# Designing a minibinder against a Brachybacterium sugar phosphate isomerase/epimerase

The target is a sugar phosphate isomerase/epimerase from Brachybacterium, or possibly one domain of it.

Target sequence: MFSNLSAGALGLSLDLPTAVDLAAKHGFGGVDPDLDHFRTLGGASAVAEFAASVRERGLEWGMTGLPVPLDAPAEEFRRALVDLPEALELLTAAGVTRVGTWLRPMHDDRDHCVNWRLHAGRLALVGELLADAGLRIGLEYIGPKTLWSTERFPFIHSLREARELISDSGADNVGLILDSYHWYTAGESTADLAGLTDADIVSVDINDARDDRERDEQQDLDRRLPFATGVIDVPGFMDSVRAAEYSGPVKVEPFMKELAERPVDEVLEQISGLLDRAIAGE

The starting design is a 69-residue minibinder: MPEELLEYMTEEEYERYLRYAEKMARYVAKIKGGKLSEEDLEEISEFLDDVFEFILEIKLRKKEIEERR

Co-folded model of the target and the binder:
Amino acid sequence: MFSNLSAGALGLSLDLPTAVDLAAKHGFGGVDPDLDHFRTLGGASAVAEFAASVRERGLEWGMTGLPVPLDAPAEEFRRALVDLPEALELLTAAGVTRVGTWLRPMHDDRDHCVNWRLHAGRLALVGELLADAGLRIGLEYIGPKTLWSTERFPFIHSLREARELISDSGADNVGLILDSYHWYTAGESTADLAGLTDADIVSVDINDARDDRERDEQQDLDRRLPFATGVIDVPGFMDSVRAAEYSGPVKVEPFMKELAERPVDEVLEQISGLLDRAIAGE
Amino acid sequence: MPEELLEYMTEEEYERYLRYAEKMARYVAKIKGGKLSEEDLEEISEFLDDVFEFILEIKLRKKEIEERR
């Protein structure tokens, strides 16, 4: 597994070339690809050349967004399917292997059964399309009760449910985005992570939680840096990730607006250090 | 389709499964080739629902049989 710079997850406004330079400068093992940036390069050959320059600096690609909205209205989904071949051409040319999205944990209009069928069916199609392009799809369950309890119908908000949906899709290239925040807010333990393999995990996020809120009062967009409070057992979570022989990116997604107000080099030095500590098990 | 579901299908269901797999492959090919028609786009959601409901029927049969053991 490797430390990964995700400017978007940190709330930083960095273009891809700048993020690449900063990832190398601060000793990250990888950096997130950026499909919108690839679109500016003038075609697959230019994308491949750019990606080669990133690899020559010793950086791996992390993960980018799934270019198809799984839970969108039918017209939006159909539009995304029409545009998908262009996205796959550029991602393939770049050597990107990981895409992902979060699973909305509630809905006002689709009950659990209807929403499950819709997601499983769309994943079957999208999974097959992306498998041909050599892409893995990560799905992130969203644990906070403060989010999944806010609409008429709860949906998936736990590891077990996410794994069942992946199984029902029948797609072999769909796995998890494991996030320590969602693991904690779902009330899960290291026993729930037992038996996961590298094939089950597409990406890993590590965060901590506020120590002035109960588990059921935590807010999805208000987290802390790993190790900051010790509310989340990041060491135990990472022991389980290591036991899975996970080989992919590890990043931080704290939703702390003040990070964008600090000097970027100070922020990235701190984040790189926290990731290195988590990966090493120190 | 997991091999574990095949033993719970009738011959007619297996033939239906093969037709679903063929139609999925055709949609995949049309999407990749940029040849997805407006009619295909209208039918795709219904097709995906039909496939899921078919698989669900077989899974429920499997679960019921295994619970009797």

The site on the target is mostly helical. It combines hydrophobic residues (F77, L81, L125, L129) and small ones (A120, G121, A124) with charged side chains, including R78, R117, D132 and D168. The binder meets it with helices 2 and 3.

All structures and binding outcomes here come from computation, and none has been measured. Each candidate makes substitutions in the working design, the best binder so far, and is compared with it.

## 1. Positions 24, 44, 52 and 59

The candidate changes M to L at position 24, I to V at 44, F to Y at 52 and K to Q at 59, and is strongly disfavored by the calculation. No reliable bound arrangement emerges. Beforehand, binder M24 rests on target L125, I44 grazes target L81 and L125, F52 lies against target W116, R117 and A120, and K59 pairs with target D168. Losing that charge pair or burying a hydroxyl could be costly, but the effects cannot be separated.

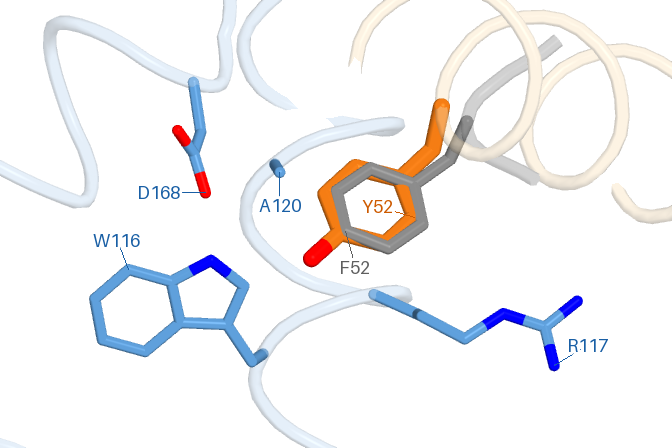
F to Y at position 52, with the old side chain gray, the new one orange, and target W116, R117, A120 and D168 blue. In every panel, a dashed line is a polar contact in that particular model; the text goes by what most predictions agree on, which may be fewer bonds.

## 2. Positions 31, 41, 49 and 59

Changing I to M at position 31, L to F at 41, D to Q at 49 and K to N at 59 is predicted to impair binding severely. The binder can no longer be placed with confidence. The substitutions remove the charges that pair with target R117 and D168. They also reshape binder I31, which sits among target L81, L125 and L129, and binder L41, which leans on target R78.

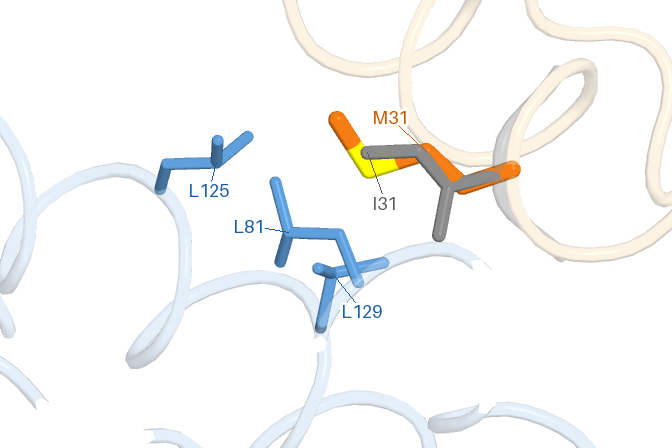
I to M at position 31, with target L81, L125 and L129.

## 3. Position 42

E to R at position 42 is predicted to improve binding. In helix 3, binder E42 only brushes target R78, and the arginine finds no lasting partner, so local contacts do not explain the gain. Elsewhere, backbone hydrogen bonds link binder M1 to target D172 and binder L36 to target R78, while binder M24 reaches target E128. This candidate becomes the working design.

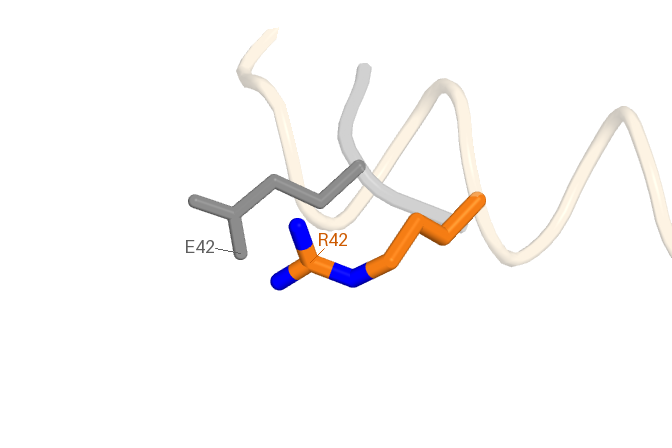
E to R at position 42, with no target residue near enough to draw.

## 4. Position 41

With L to V at position 41, predicted affinity is lower. The leucine in helix 3 spans target A74, F77 and R78, whereas valine keeps only R78, probably because it is too short to reach the others. Binder I55 also loses touch with target D168. Leucine stays.

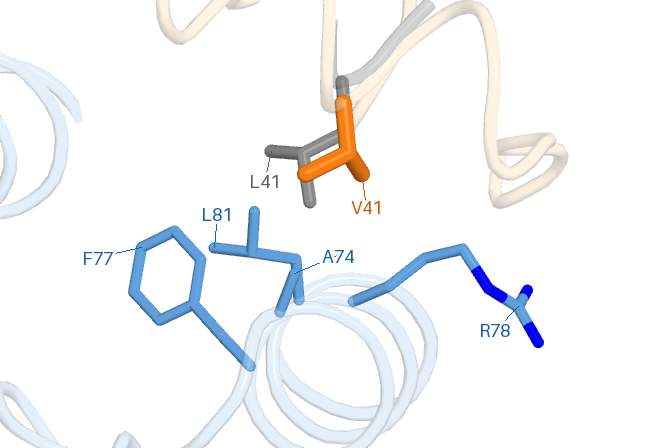
L to V at position 41, with target A74, F77, R78 and L81.

## 5. Positions 18, 23, 26 and 45

This candidate combines L to K at position 18, K to M at 23, R to E at 26 and S to T at 45, and the modelled interface improves. The first three, in helix 2, make no persistent target contact before or after. Neither does S45 in helix 3, but T45 nestles against target A74, F77 and R78 and hydrogen-bonds to R78.

The binder also shifts: its L41 gains target V82 and a backbone hydrogen bond to target R78, its K32 meets target L129, and its N-terminus leaves target G170 and D172. Threonine's extra methyl plausibly suits this partly nonpolar patch, although its contribution is not isolated. All four substitutions enter the working design.

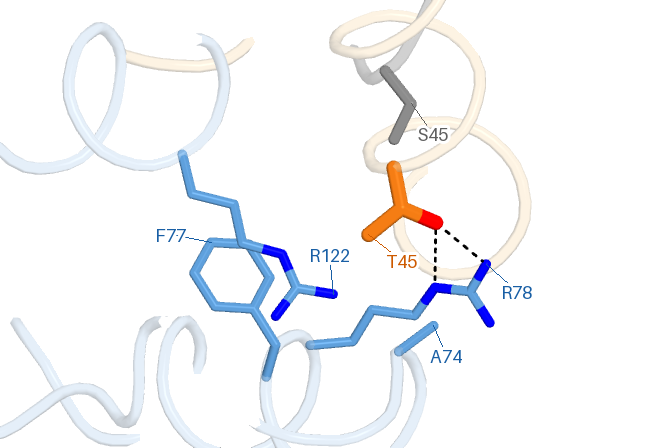
S to T at position 45, with target A74, F77, R78 and R122.

## 6. Position 49

D to E at position 49 is predicted to be deleterious. Binder D49, in helix 3, forms a salt bridge with target R117, while glutamate merely skims target R117 and L118. The charge is unchanged, so the extra methylene probably misplaces the carboxylate. Aspartate is kept.

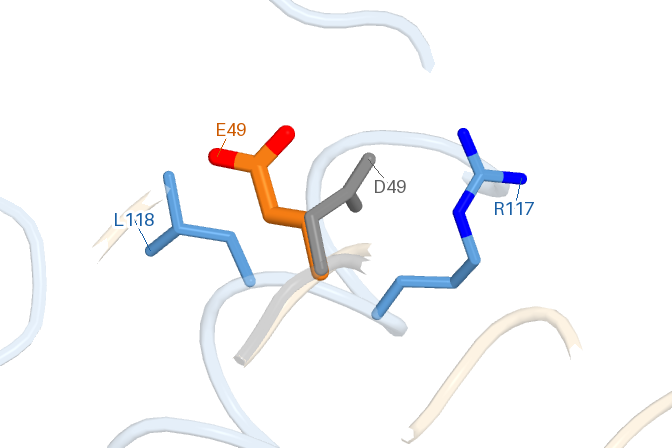
D to E at position 49, with target R117 and L118.

## 7. Position 53

E to K at position 53 is predicted to be neutral. Both side chains lie against target R117, and lysine brings a like charge close to it without evident cost. This suggests that charge matters little here, one helical turn from binder D49. The working design retains E53.

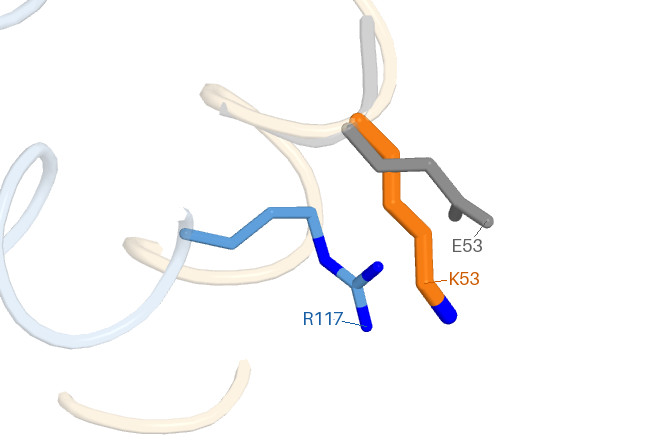
E to K at position 53, with target R117.

## 8. Positions 28, 31, 45 and 52

Together, V to I at position 28, I to E at 31, T to R at 45 and F to I at 52 are heavily disfavored by the calculation. There is no dependable model of the complex. In the working design's arrangement, binder E31 would put a charge among target leucines, and R45 would approach the positive target R78. Binder I28 would add bulk against target E128 and L129, and I52 would offer no ring to cover target A120, G121 and A124. Any of these might contribute.

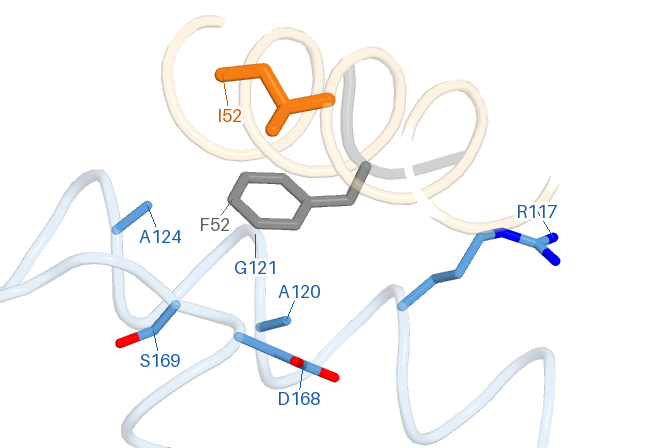
F to I at position 52, overlaid on the working design's pose, with target residues including A120, G121, A124 and S169.

## 9. Position 64

E to D at position 64 leaves predicted affinity about the same. Neither side chain, late in helix 3, engages the target consistently, which fits the lack of effect. The substitution is not carried forward.

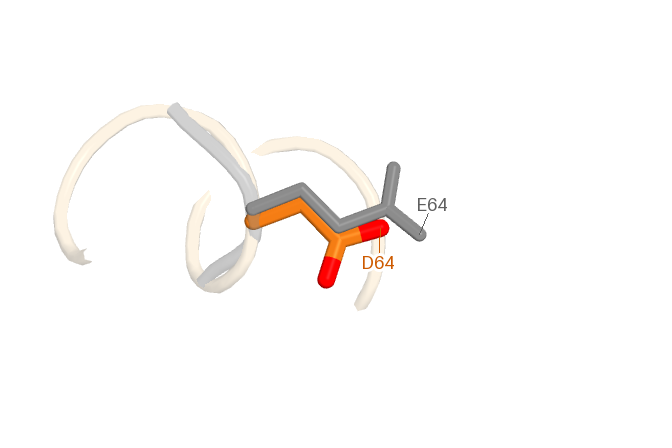
E to D at position 64, with no target residue within drawing range.

## 10. Positions 24, 45, 53 and 56

With M to K at position 24, T to E at 45, E to D at 53 and L to G at 56, the modelled interface deteriorates sharply. Binder K24, E45 and D53 form salt bridges with target E128, R122 and R117, respectively. However, position 24 gives up target L125, position 45 leaves target A74, F77 and R78, and position 56 loses target R117 and D168. The new charge pairs apparently cannot replace this packing, and glycine may also destabilize helix 3.

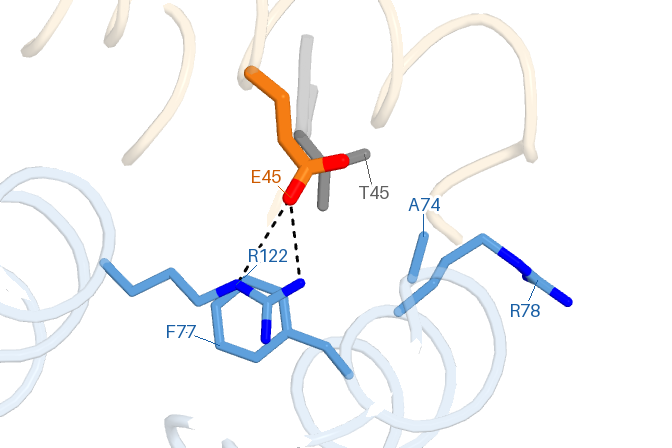
T to E at position 45, with target A74, F77, R78 and R122.

## 11. Positions 44, 48, 52 and 59

The substitutions are I to Q at position 44, L to M at 48, F to W at 52 and K to H at 59, and predicted affinity is far lower. The binder's placement becomes uncertain, leaving only the old contacts as clues. Binder I44 and L48 both touch target L125, so added polarity or flexibility may disturb a hydrophobic cluster. Tryptophan may be too large for the F52 site, and mostly uncharged histidine is unlikely to preserve the salt bridge to target D168.

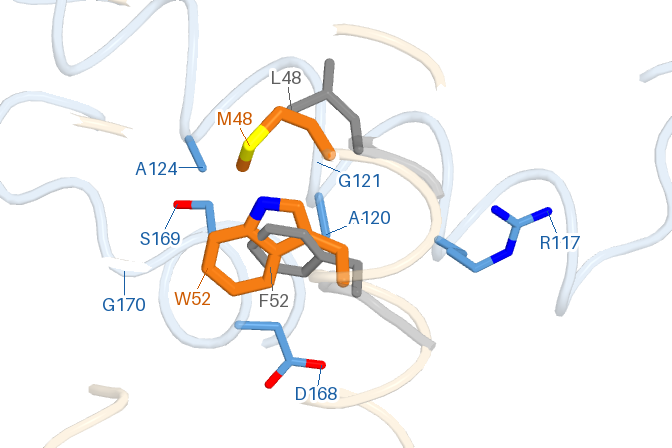
F to W at position 52 and L to M at 48, with target residues including R117, A120, G121 and A124.

## 12. Position 49

D to R at position 49 is predicted to impair binding greatly. The arginine touches target R117 but cannot form the salt bridge that aspartate makes. Binder F52 gains target W116 and R117, while binder T45 loses target A74 and F77, and I44 loses target L81. Taken with the glutamate result, this suggests that both charge and reach matter here.

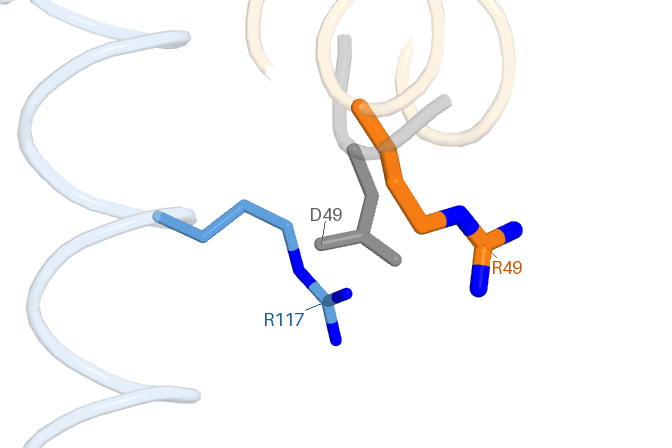
D to R at position 49, with target R117.

## 13. Position 48

L to F at position 48 is predicted to be highly deleterious. In the middle of helix 3, leucine fits against target G121, R122 and L125, whereas phenylalanine misses R122. Despite some new contacts elsewhere, binder L41 loses target V82 and its hydrogen bond to target R78, and binder I44 loses target L81. The larger, rigid ring probably nudges the helix out of position.

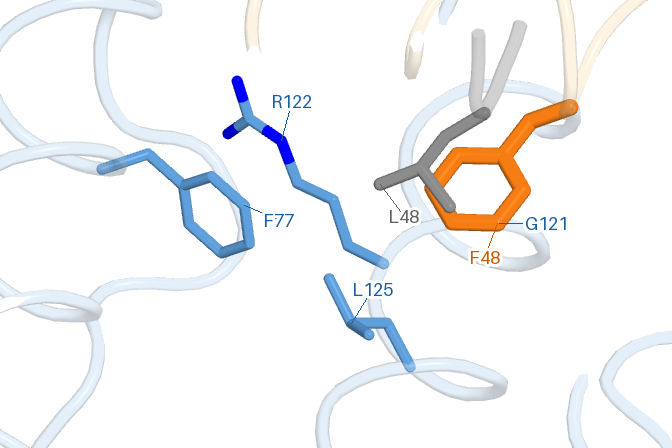
L to F at position 48, with target F77, G121, R122 and L125.

## 14. Positions 41, 42, 56 and 59

After L to F at position 41, R to E at 42, L to A at 56 and K to Q at 59, the modelled interface deteriorates greatly. Binder F41 spreads over target A74, F77, R78 and L81, but positions 41 and 42 both lose their backbone hydrogen bonds to R78. Farther along, binder A56 falls short of target R117 and D168, and Q59 offers target D168 a hydrogen bond in place of a salt bridge. These losses may outweigh any benefit from the ring.

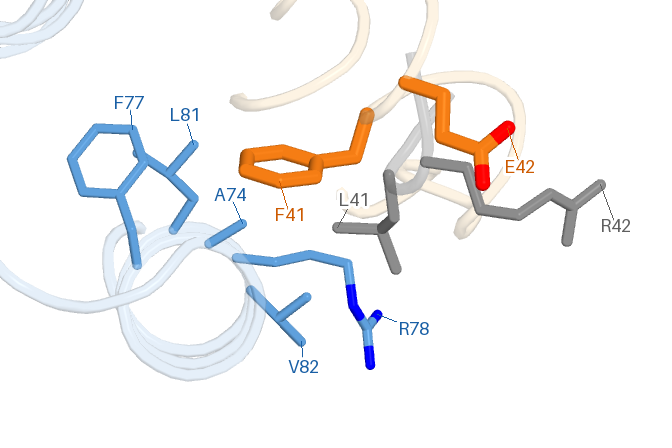
L to F at position 41 and R to E at 42, with target A74, F77, R78, L81 and V82.

## 15. Positions 45, 52, 53 and 56

A candidate with T to Y at position 45, F to T at 52, E to W at 53 and L to K at 56 is strongly disfavored by the calculation. Binder Y45 keeps target A74 and F77 but hydrogen-bonds to target R122 instead of R78. Binder T52 holds only target A120, giving up G121, A124 and S169. Binder W53 still meets target R117, and K56 pairs with target D168. Reduced packing is a plausible cause, though no single substitution can be blamed.

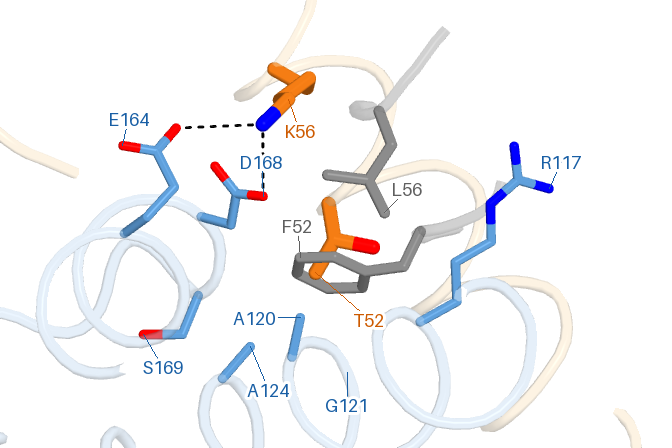
F to T at position 52 and L to K at 56, with target residues including R117, A120, A124 and D168.

## The resulting design

Candidate 5 is the best overall, with a confidently modelled interface and far higher predicted affinity than the start. It carries L to K at position 18, K to M at 23, R to E at 26, E to R at 42 and S to T at 45.

Final sequence: MPEELLEYMTEEEYERYKRYAEMMAEYVAKIKGGKLSEEDLREITEFLDDVFEFILEIKLRKKEIEERR

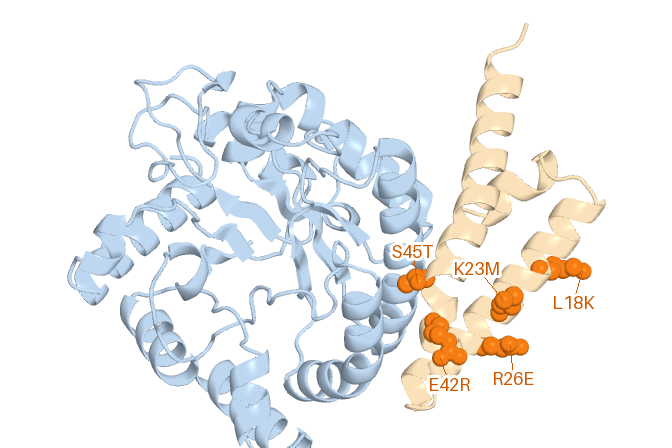
The final complex, with the target pale blue, the binder pale orange and side chains that differ from the start as orange spheres.

## What the target wants from a binder

The predictions favor a hydrophobic binder face, formed by M24, V28, I31, I44 and L48, over target L81, L125 and L129, with binder F52 covering target A120, G121 and A124. Around target R78, they favor leucine at position 41, arginine over glutamate at 42 and probably threonine at 45. Binder L56 adds packing on target R117 and D168, while binder K32, D49 and K59 pair with target D132, R117 and D168, respectively. Single substitutions support the choices at 41, 42, 48 and 49; the rest are inferred from contacts and grouped changes.

Positions 53 and 64 tolerate the changes tried singly. The predictions disfavor a shorter side chain at 41, phenylalanine at 48, a longer or positive residue at 49, and combinations that trade close packing for extra salt bridges.